Q: The target is an ABC transporter-related protein from Bacteroidota, with this sequence: MIIADQISKHFDGVEAVTDVSFRVGEGETMVLLGTSGCGKTTTLKMLNRLIEATSGRIEIGGKNITEEKPEILRRSIGYVSQNNGLFPHYTVAENIAVVPRLLNWQSGHIQEHTARWLEQLKLPAHFTGKYPAELSGGQQQRVAIARALIANPPVLLLDEPFGALDPVTRTSVRKDFAELPALQQTTIVLVTHDVQEALQMGDHICLMDKGRVVQQGTPGDLLLRPVNEFVHAFIGQQVADISRIYERIKAQE

The starting design is a 92-residue minibinder: GKETTTAKPGDGLEVEVEVEGNEVTVTIRQNGKVVEETVEISDEMDLYEIVQKIAVKILKILSEEFGISPESPFFDYQFYVFQAFDLMMRYR

Predicted starting complex, target first:
């Protein structure tokens, strides 16, 4: 369970996030959706205490995140970023092993779990010895996902995890991610500007604009029951464009 | 002795981290501006705590002294975690 309660952040008088509240149930996915500068990335980084909230309260697992050493908090949080962050001088296996080594796992245990995660993310077993430069962007992102999940964190934070991928690769990686068995037990916050990702991946969606929540709810709530014209235009444009193209092609038959 | 690592994440930034004994020195340079700060470590801290403390110190300097926005691609926690990890693995 993640609870954000009236959190705000400002930098020298500029409010990046204002009065944001949401809850993420255990094993559920919350999508923070919006354009660049809407506050979604700043909000995500406050959950990981990479940025301290100016006001409000954040609870993870029933504890206020300020009541624990940040280092202890972050041991229970997996993190995936858009720039996959693979270390170029480390092999695939070495990149995945960083957190387990920091946690003092035995090497055999690391090897066993690395092999299992590569299989689930549909990477060949022989990739363990390859370097990031030998992989496609999609393969690199699959490695970054394995790295974030290998220690079985109860919370996973994803910052535009598919945003650097071409559309075909993005769909493939996103699908394989969504099918991972571990996600059934993982509480997820995903930041994206991609309406399709939000509608497909979110149990709940929090649409943000100018540092504030405009509407939150299920995919159906935002798609079928938008609270105002901004939500309707932002969400509905994707469906309307596809529907219009379909009807045009169908009429030409 | 001591160990040093230098990373160039982009935008003219240079991030240097040096460990000697129980003191870690972070030096960040951009466009002629230089900021140097220290991080104290101890034998009671495990490697995970040390690596995170260094990474967060780098992010704090980038934000407060160089104006790097949390939205910036150069505000990259994972990158600095790996820089600090690599340094400490070579030191120990």
């Amino acid at each position: 369970m993640i609870i954000a309660d009236q959190i705000s952040k400002h930098f020298d008088g500029v409010e990046a996030v204002t009065d944001v509240s949401f809850r993420v149930g255990e094993g559920e996915t919350m999508v923070l959706l919006g354009t660049s500068g809407c506050g979604k990335t700043t909000t995500l980084k406050m959950l990981n205490r990479l940025i301290e909230a100016t006001s409000g309260r954040i609870e993870i697992g029933g504890k206020n995140i300020t009541e624990e050493k940040p280092e202890i908090l972050r041991r229970s949080i997996g993190y995936v970023s858009q720039n996959n962050g693979l270390f170029p001088h480390y092999t695939v296996a070495e990149n995945i092993a960083v957190v387990p080594r920091l946690l003092n796992w035995q090497s055999g245990h690391i090897q066993e779990h690395t092999a299992r995660w590569l299989e689930q993310l549909k990477l060949p077993a022989h990739f363990t010895g390859k370097y990031p430069a030998e992989l496609s962007g999609g393969q690199q992102q699959r490695v970054a996902i394995a790295r974030a999940l290998i220690a079985n964190p109860p919370v996973l934070l994803l910052d535009e995890p598919f945003g650097a991928l071409d559309p075909v690769t993005r769909t493939s990686v996103r699908k394989d991610f969504a099918e991972l068995p571990a996600l059934q037990q993982t509480t997820i916050v995903l930041v994206t500007h991609d309406v399709q990702e939000a509608l497909q991946m979110g149990d709940h969606i929090c649409l943000m604009d100018k540092g504030r929540v405009v509407q939150q709810g299920t995919p159906g709530d935002l798609l079928l029951r938008p609270v105002n014209e901004f939500v309707h235009a932002f969400i509905g444009q994707q469906v309307a464009d596809i529907s219009r193209i379909y009807e045009r092609i169908k009429a030409q038959e | 002795g001591k160990e040093t690592t230098t990373a160039k994440p982009g935008d003219g930034l240079e991030v240097e981290v040096e460990v000697e004994g129980n003191e870690v020195t972070v030096t960040i340079r951009q466009n002629g501006k230089v900021v140097e700060e220290t991080v104290e470590i101890s034998d009671e801290m495990d490697l995970y705590e040390i690596v995170q403390k260094i990474a967060v110190k780098i992010l704090k300097i980038l934000s407060e002294e160089f104006g790097i926005s949390p939205e910036s691609p150069f505000f990259d926690y994972q990158f600095y975690v790996f820089q600090a990890f690599d340094l400490m693995m070579r030191y120990r």

Where do the two meet?

A: The binder's first helix lies against target E71, R74, R75, L102 and L103. The loop that follows reaches target F11, T41, K45 and I51, and the second helix meets target L50, Y79 and a largely hydrophobic patch around F87, Y90 and V98. Every structure here is modelled, and every statement about binding is a prediction from that modelled interface, not a measurement.

Q: What does T6I, in a binder loop, do?

A: It comes out ahead in the prediction and is carried forward. Neither threonine nor isoleucine keeps a steady hold on the target here. Elsewhere, binder D86 gains packing against target Y90, but the contacts do not explain how the edit helps.

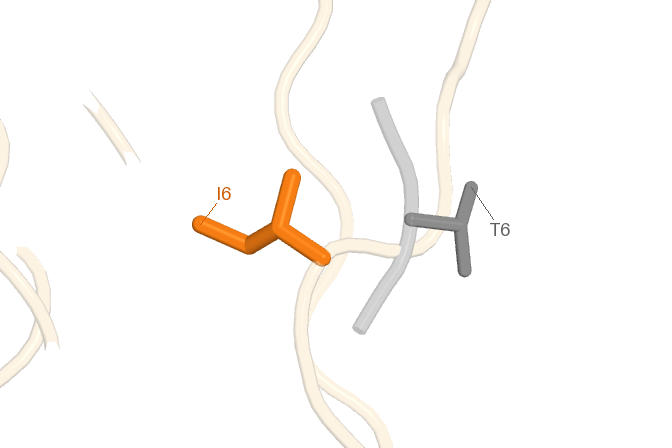
T6I is shown with no target residue near enough to draw; in close-ups the old side chain is gray, the new one orange and target residues blue. These views use one predicted model apiece and draw its polar contacts as dashes; the discussion ignores those that don't recur across predictions.

Q: With I6 in place, what about V51M in the first helix?

A: This candidate is far less likely to bind, by the model, and is dropped. Methionine rests against target L102 just as valine does, but binder Y77, F85 and D86 lose their packing with target R74, R101 and Y90, respectively. The longer side chain may shift how the whole binder sits.

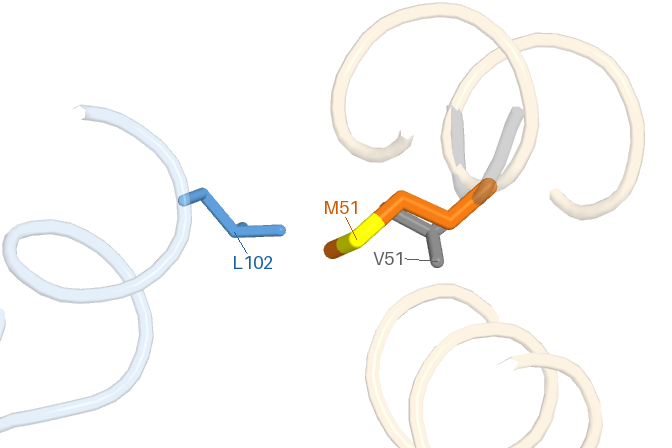
V51M is shown beside target L102.

Q: How about F75L in the loop between the helices, with Y77L in the second helix?

A: The modelled interface deteriorates sharply. In the best design so far, binder F75 lies against target K45 and I51, with a backbone hydrogen bond to K45, while binder Y77 touches target L50 and R74. With two leucines, the binder cannot be placed reliably. The broad aromatic rings may be missed, though neither edit can be singled out.

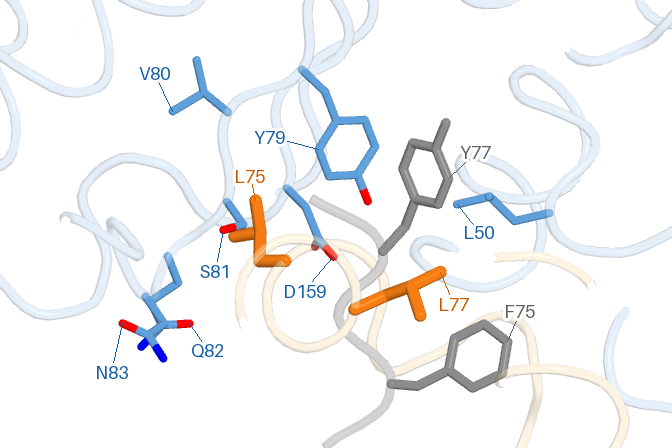
F75L and Y77L are overlaid on the earlier pose, near target L50, Y79 and S81.

Q: And E71D in that loop, with F85L in the second helix?

A: The pair is expected to reduce affinity. Binder E71 touches target T41 and hydrogen-bonds to target T42 and the G37 backbone, whereas the shorter aspartate makes only a hydrogen bond to T41. Binder F85 spans target Y90, V98, R101 and L102, and leucine reaches just V98. Either loss of reach could be responsible.

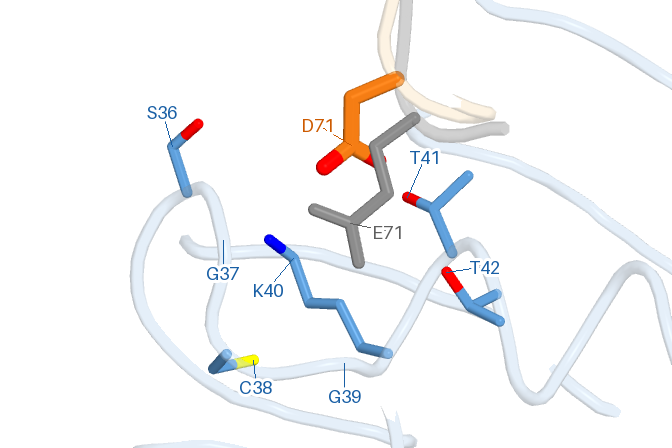
Binder E71D is shown with the target stretch from S36 to T42.

Q: What happens with D86S and R90S, both in the second helix?

A: They fall far behind in the prediction, and the binder's placement becomes uncertain. Binder D86 normally sits against target F87 and Y90 and hydrogen-bonds to target H89 and Y90. Binder R90 has no lasting partner on the target. Losing the aspartate is a plausible cause, but two serines could also weaken the helix.

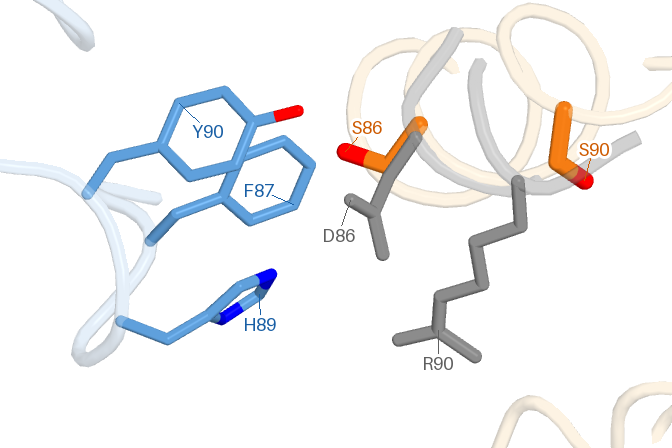
D86S and R90S are overlaid on the earlier pose, with target F87, H89 and Y90.

Q: What about D86E alone?

A: That candidate is less likely to bind, by the model. Glutamate keeps the packing with target F87 and the hydrogen bond to target H89, but loses both kinds of contact with target Y90. Since the charge is unchanged, the extra methylene probably puts the carboxylate in a less suitable place.

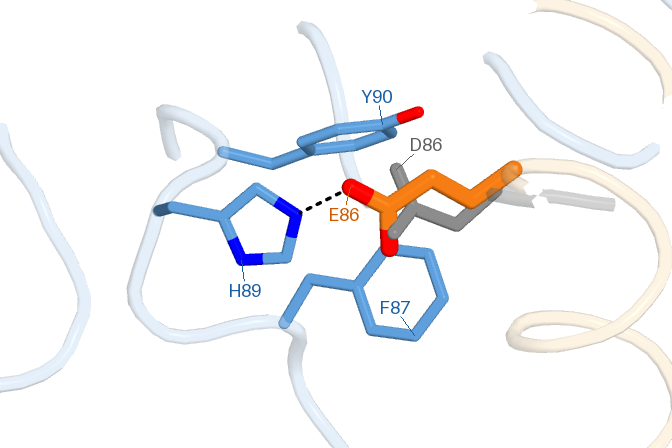
D86E is shown among target F87, H89 and Y90.

Q: How do Q52T and F85Q fare, one in each helix?

A: Together they are expected to reduce affinity greatly, and no dependable bound arrangement emerges. Binder Q52 packs against target E71 and R74, hydrogen-bonding to R74 and the E71 backbone. Threonine may be too short to do that, while glutamine at 85 puts a polar amide where a ring covers target V98 and L102. Their effects cannot be separated.

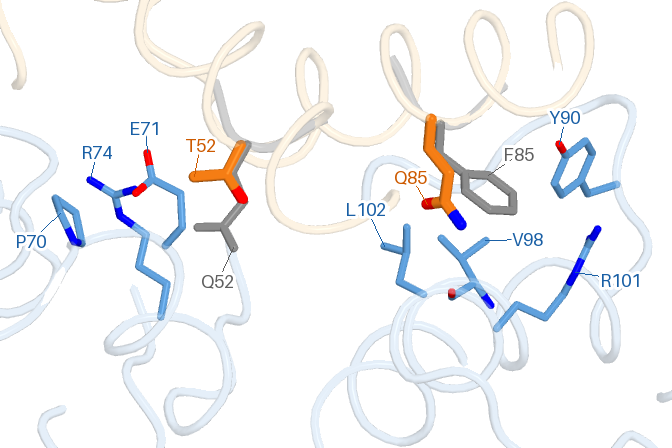
Q52T and F85Q are overlaid on the earlier pose, near target E71, R74, Y90, V98 and L102.

Q: And Y48D in the first helix, with D86Q in the second?

A: This candidate is much less likely to bind, by the model, which cannot settle on a position for it. Binder Y48 lies across target R75, L102 and L103, and a small charged aspartate is a poor chemical match for those leucines. Glutamine at 86 is neutral and longer than aspartate, which may upset the hydrogen bonds to target H89 and Y90. Either edit, or both, may matter.

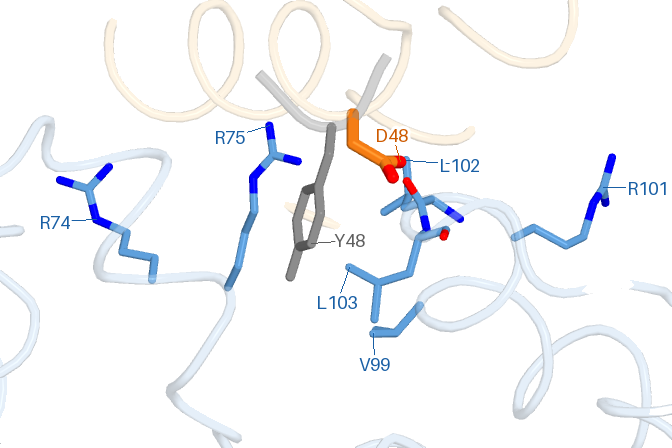
Y48D is overlaid on the earlier pose, near target R74, R75, L102 and L103.

Q: What comes of E36K in the fourth strand, with Q52D in the first helix?

A: The modelled interface improves, and both edits join T6I in the best design so far. Binder D52 trades glutamine's hydrogen bonds for a salt bridge with target R74. It still touches target E71, now a nearby like charge, and binder F75 loses contact with target I51. The salt bridge plausibly outweighs these costs. Position 36 has no steady target contact before or after, but a contribution from it cannot be excluded.

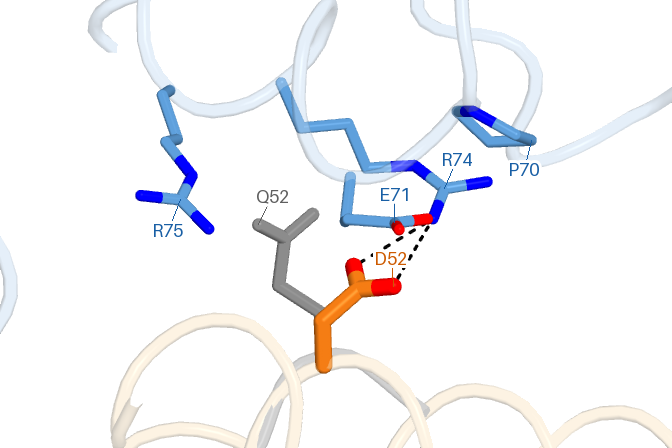
Q52D is shown with target P70, E71, R74 and R75.

Q: From there, what does L47Q in the first helix do?

A: It comes out behind in the prediction. Binder L47 packs against target L102, while glutamine only grazes target R101, L102 and N104. A polar amide seems a poor substitute in a contact between two leucines.

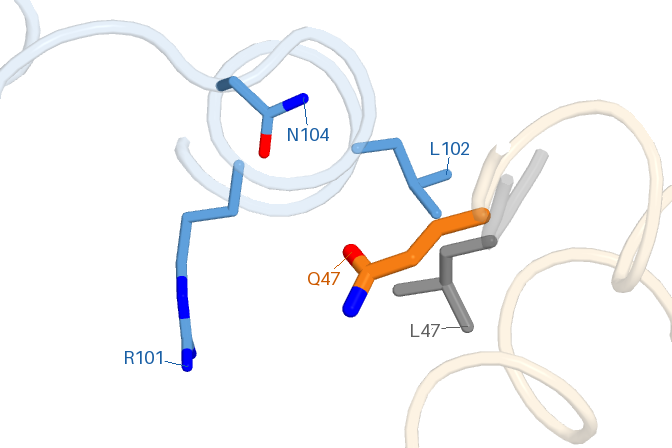
L47Q is shown near target R101, L102 and N104.

Q: What about D46Y, just before the first helix, with V51R inside it?

A: A large drop in affinity is expected, and the binder has no trustworthy placement. Tyrosine removes the charge that lets binder D46 form a salt bridge with target R75. Arginine puts a long, charged side chain where valine meets target L102. Both look unfavorable, but their shares are unknown.

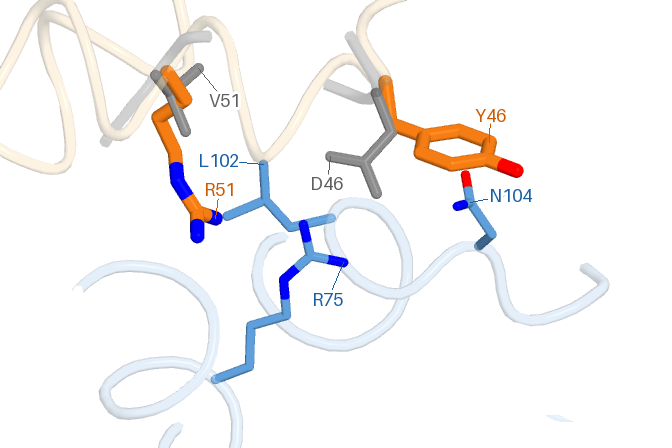
D46Y and V51R are overlaid on the earlier pose, with target R75, L102 and N104.

Q: And V51F by itself?

A: The modelled interface deteriorates greatly. Phenylalanine still touches target L102, so the contacts alone do not explain it. Taken with V51M, the result suggests that being hydrophobic is not enough, and that this position has room only for a compact side chain.

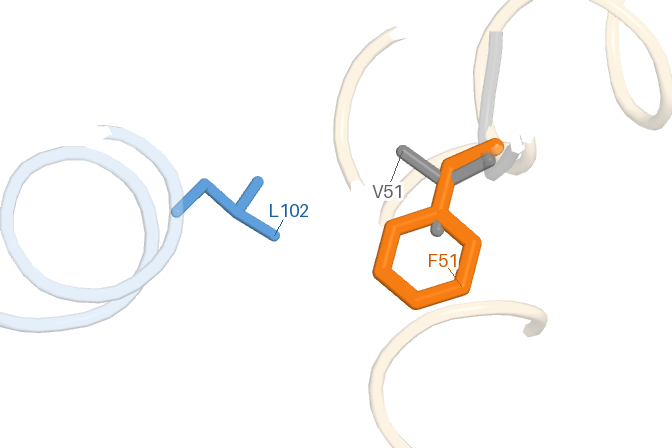
V51F is shown beside target L102.

Q: How does Y77I fare in the second helix?

A: It is expected to reduce affinity. Isoleucine keeps tyrosine's partners, target L50 and R74. Binder S72 even gains a backbone hydrogen bond to target K45, and binder D76 a hydrogen bond to target S81. These contacts offer no clear cause, though a flat ring may cover that surface better than a branched chain.

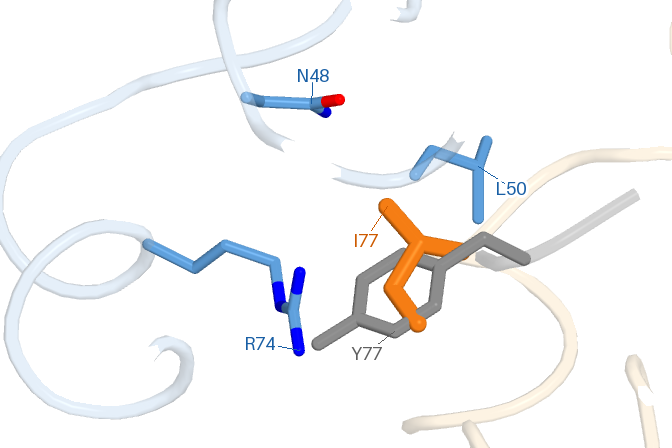
Y77I is shown with target N48, L50 and R74.

Q: What about D52N in the first helix?

A: It comes out behind the best design so far in the prediction. Asparagine still touches target E71 and removes the like-charge pairing, but the salt bridge with target R74 becomes a hydrogen bond. Binder Y48 also gains packing with target E71 and R74 and leaves target L103. As aspartate and asparagine are nearly the same size, the charge at 52 appears useful.

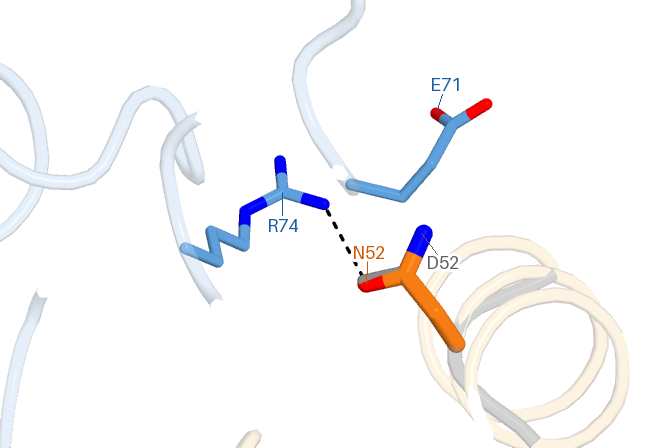
D52N is shown with target E71 and R74.

Q: And Y77V in the second helix?

A: This candidate is less likely to bind, by the model. Valine keeps target L50 but loses target R74. The hydrogen bonds from binder S72 and D76 seen with isoleucine appear again, while binder E71 and F75 stop packing against target T41 and K45, respectively. This too fits a preference for tyrosine's larger ring.

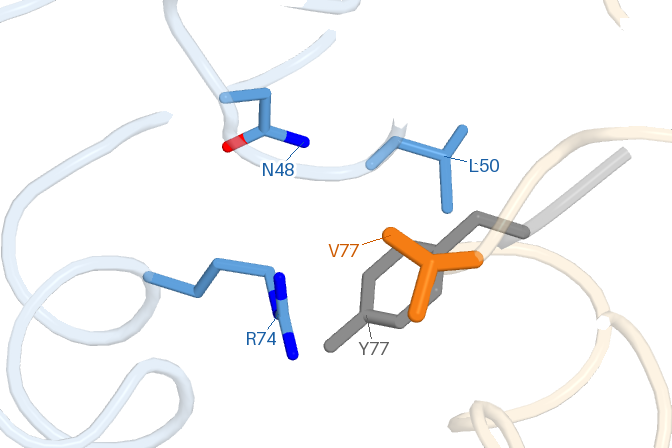
Y77V is shown with target N48, L50 and R74.

Q: Which design is best overall?

A: The one carrying T6I, E36K and Q52D. It comes out far ahead of the start in the prediction, and its interface is modelled with confidence. Its sequence is: GKETTIAKPGDGLEVEVEVEGNEVTVTIRQNGKVVKETVEISDEMDLYEIVDKIAVKILKILSEEFGISPESPFFDYQFYVFQAFDLMMRYR

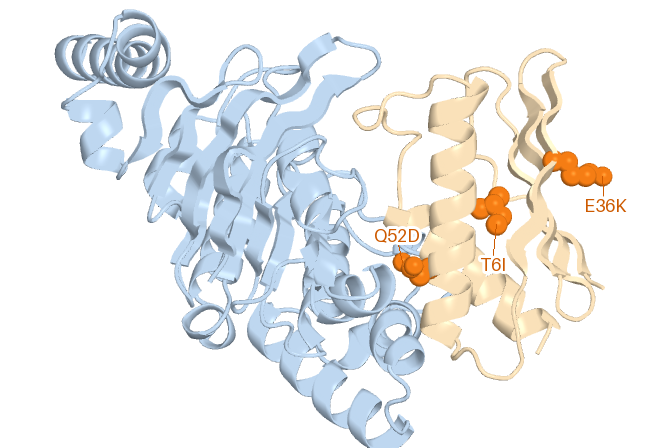
The whole final complex is shown with the target pale blue, the binder pale orange and the side chains from T6I, E36K and Q52D as orange spheres.

Q: So what does this target want from a binder?

A: The predictions favor closely fitted hydrophobic cover around target L102, supplied by leucine at binder position 47, tyrosine at 48, a compact valine at 51 and phenylalanine at 85. They prefer tyrosine to isoleucine or valine at 77, against target L50 and R74. Binder F75 lies against target K45, although the evidence for it, as for Y48 and F85, comes only from paired edits. Binder F82 packs against target F87, V98 and R147 but is never varied.

They also favor short acidic side chains: binder D52 facing target R74, binder D86 reaching target Y90 and, less certainly, binder D46 facing target R75. Binder I6 and K36 are retained without any clear interface role. By the model, the things to avoid are bulk at 51, a polar residue at 47, aliphatic replacements for the ring at 77, extra length at 86 and loss of the negative charge at 52.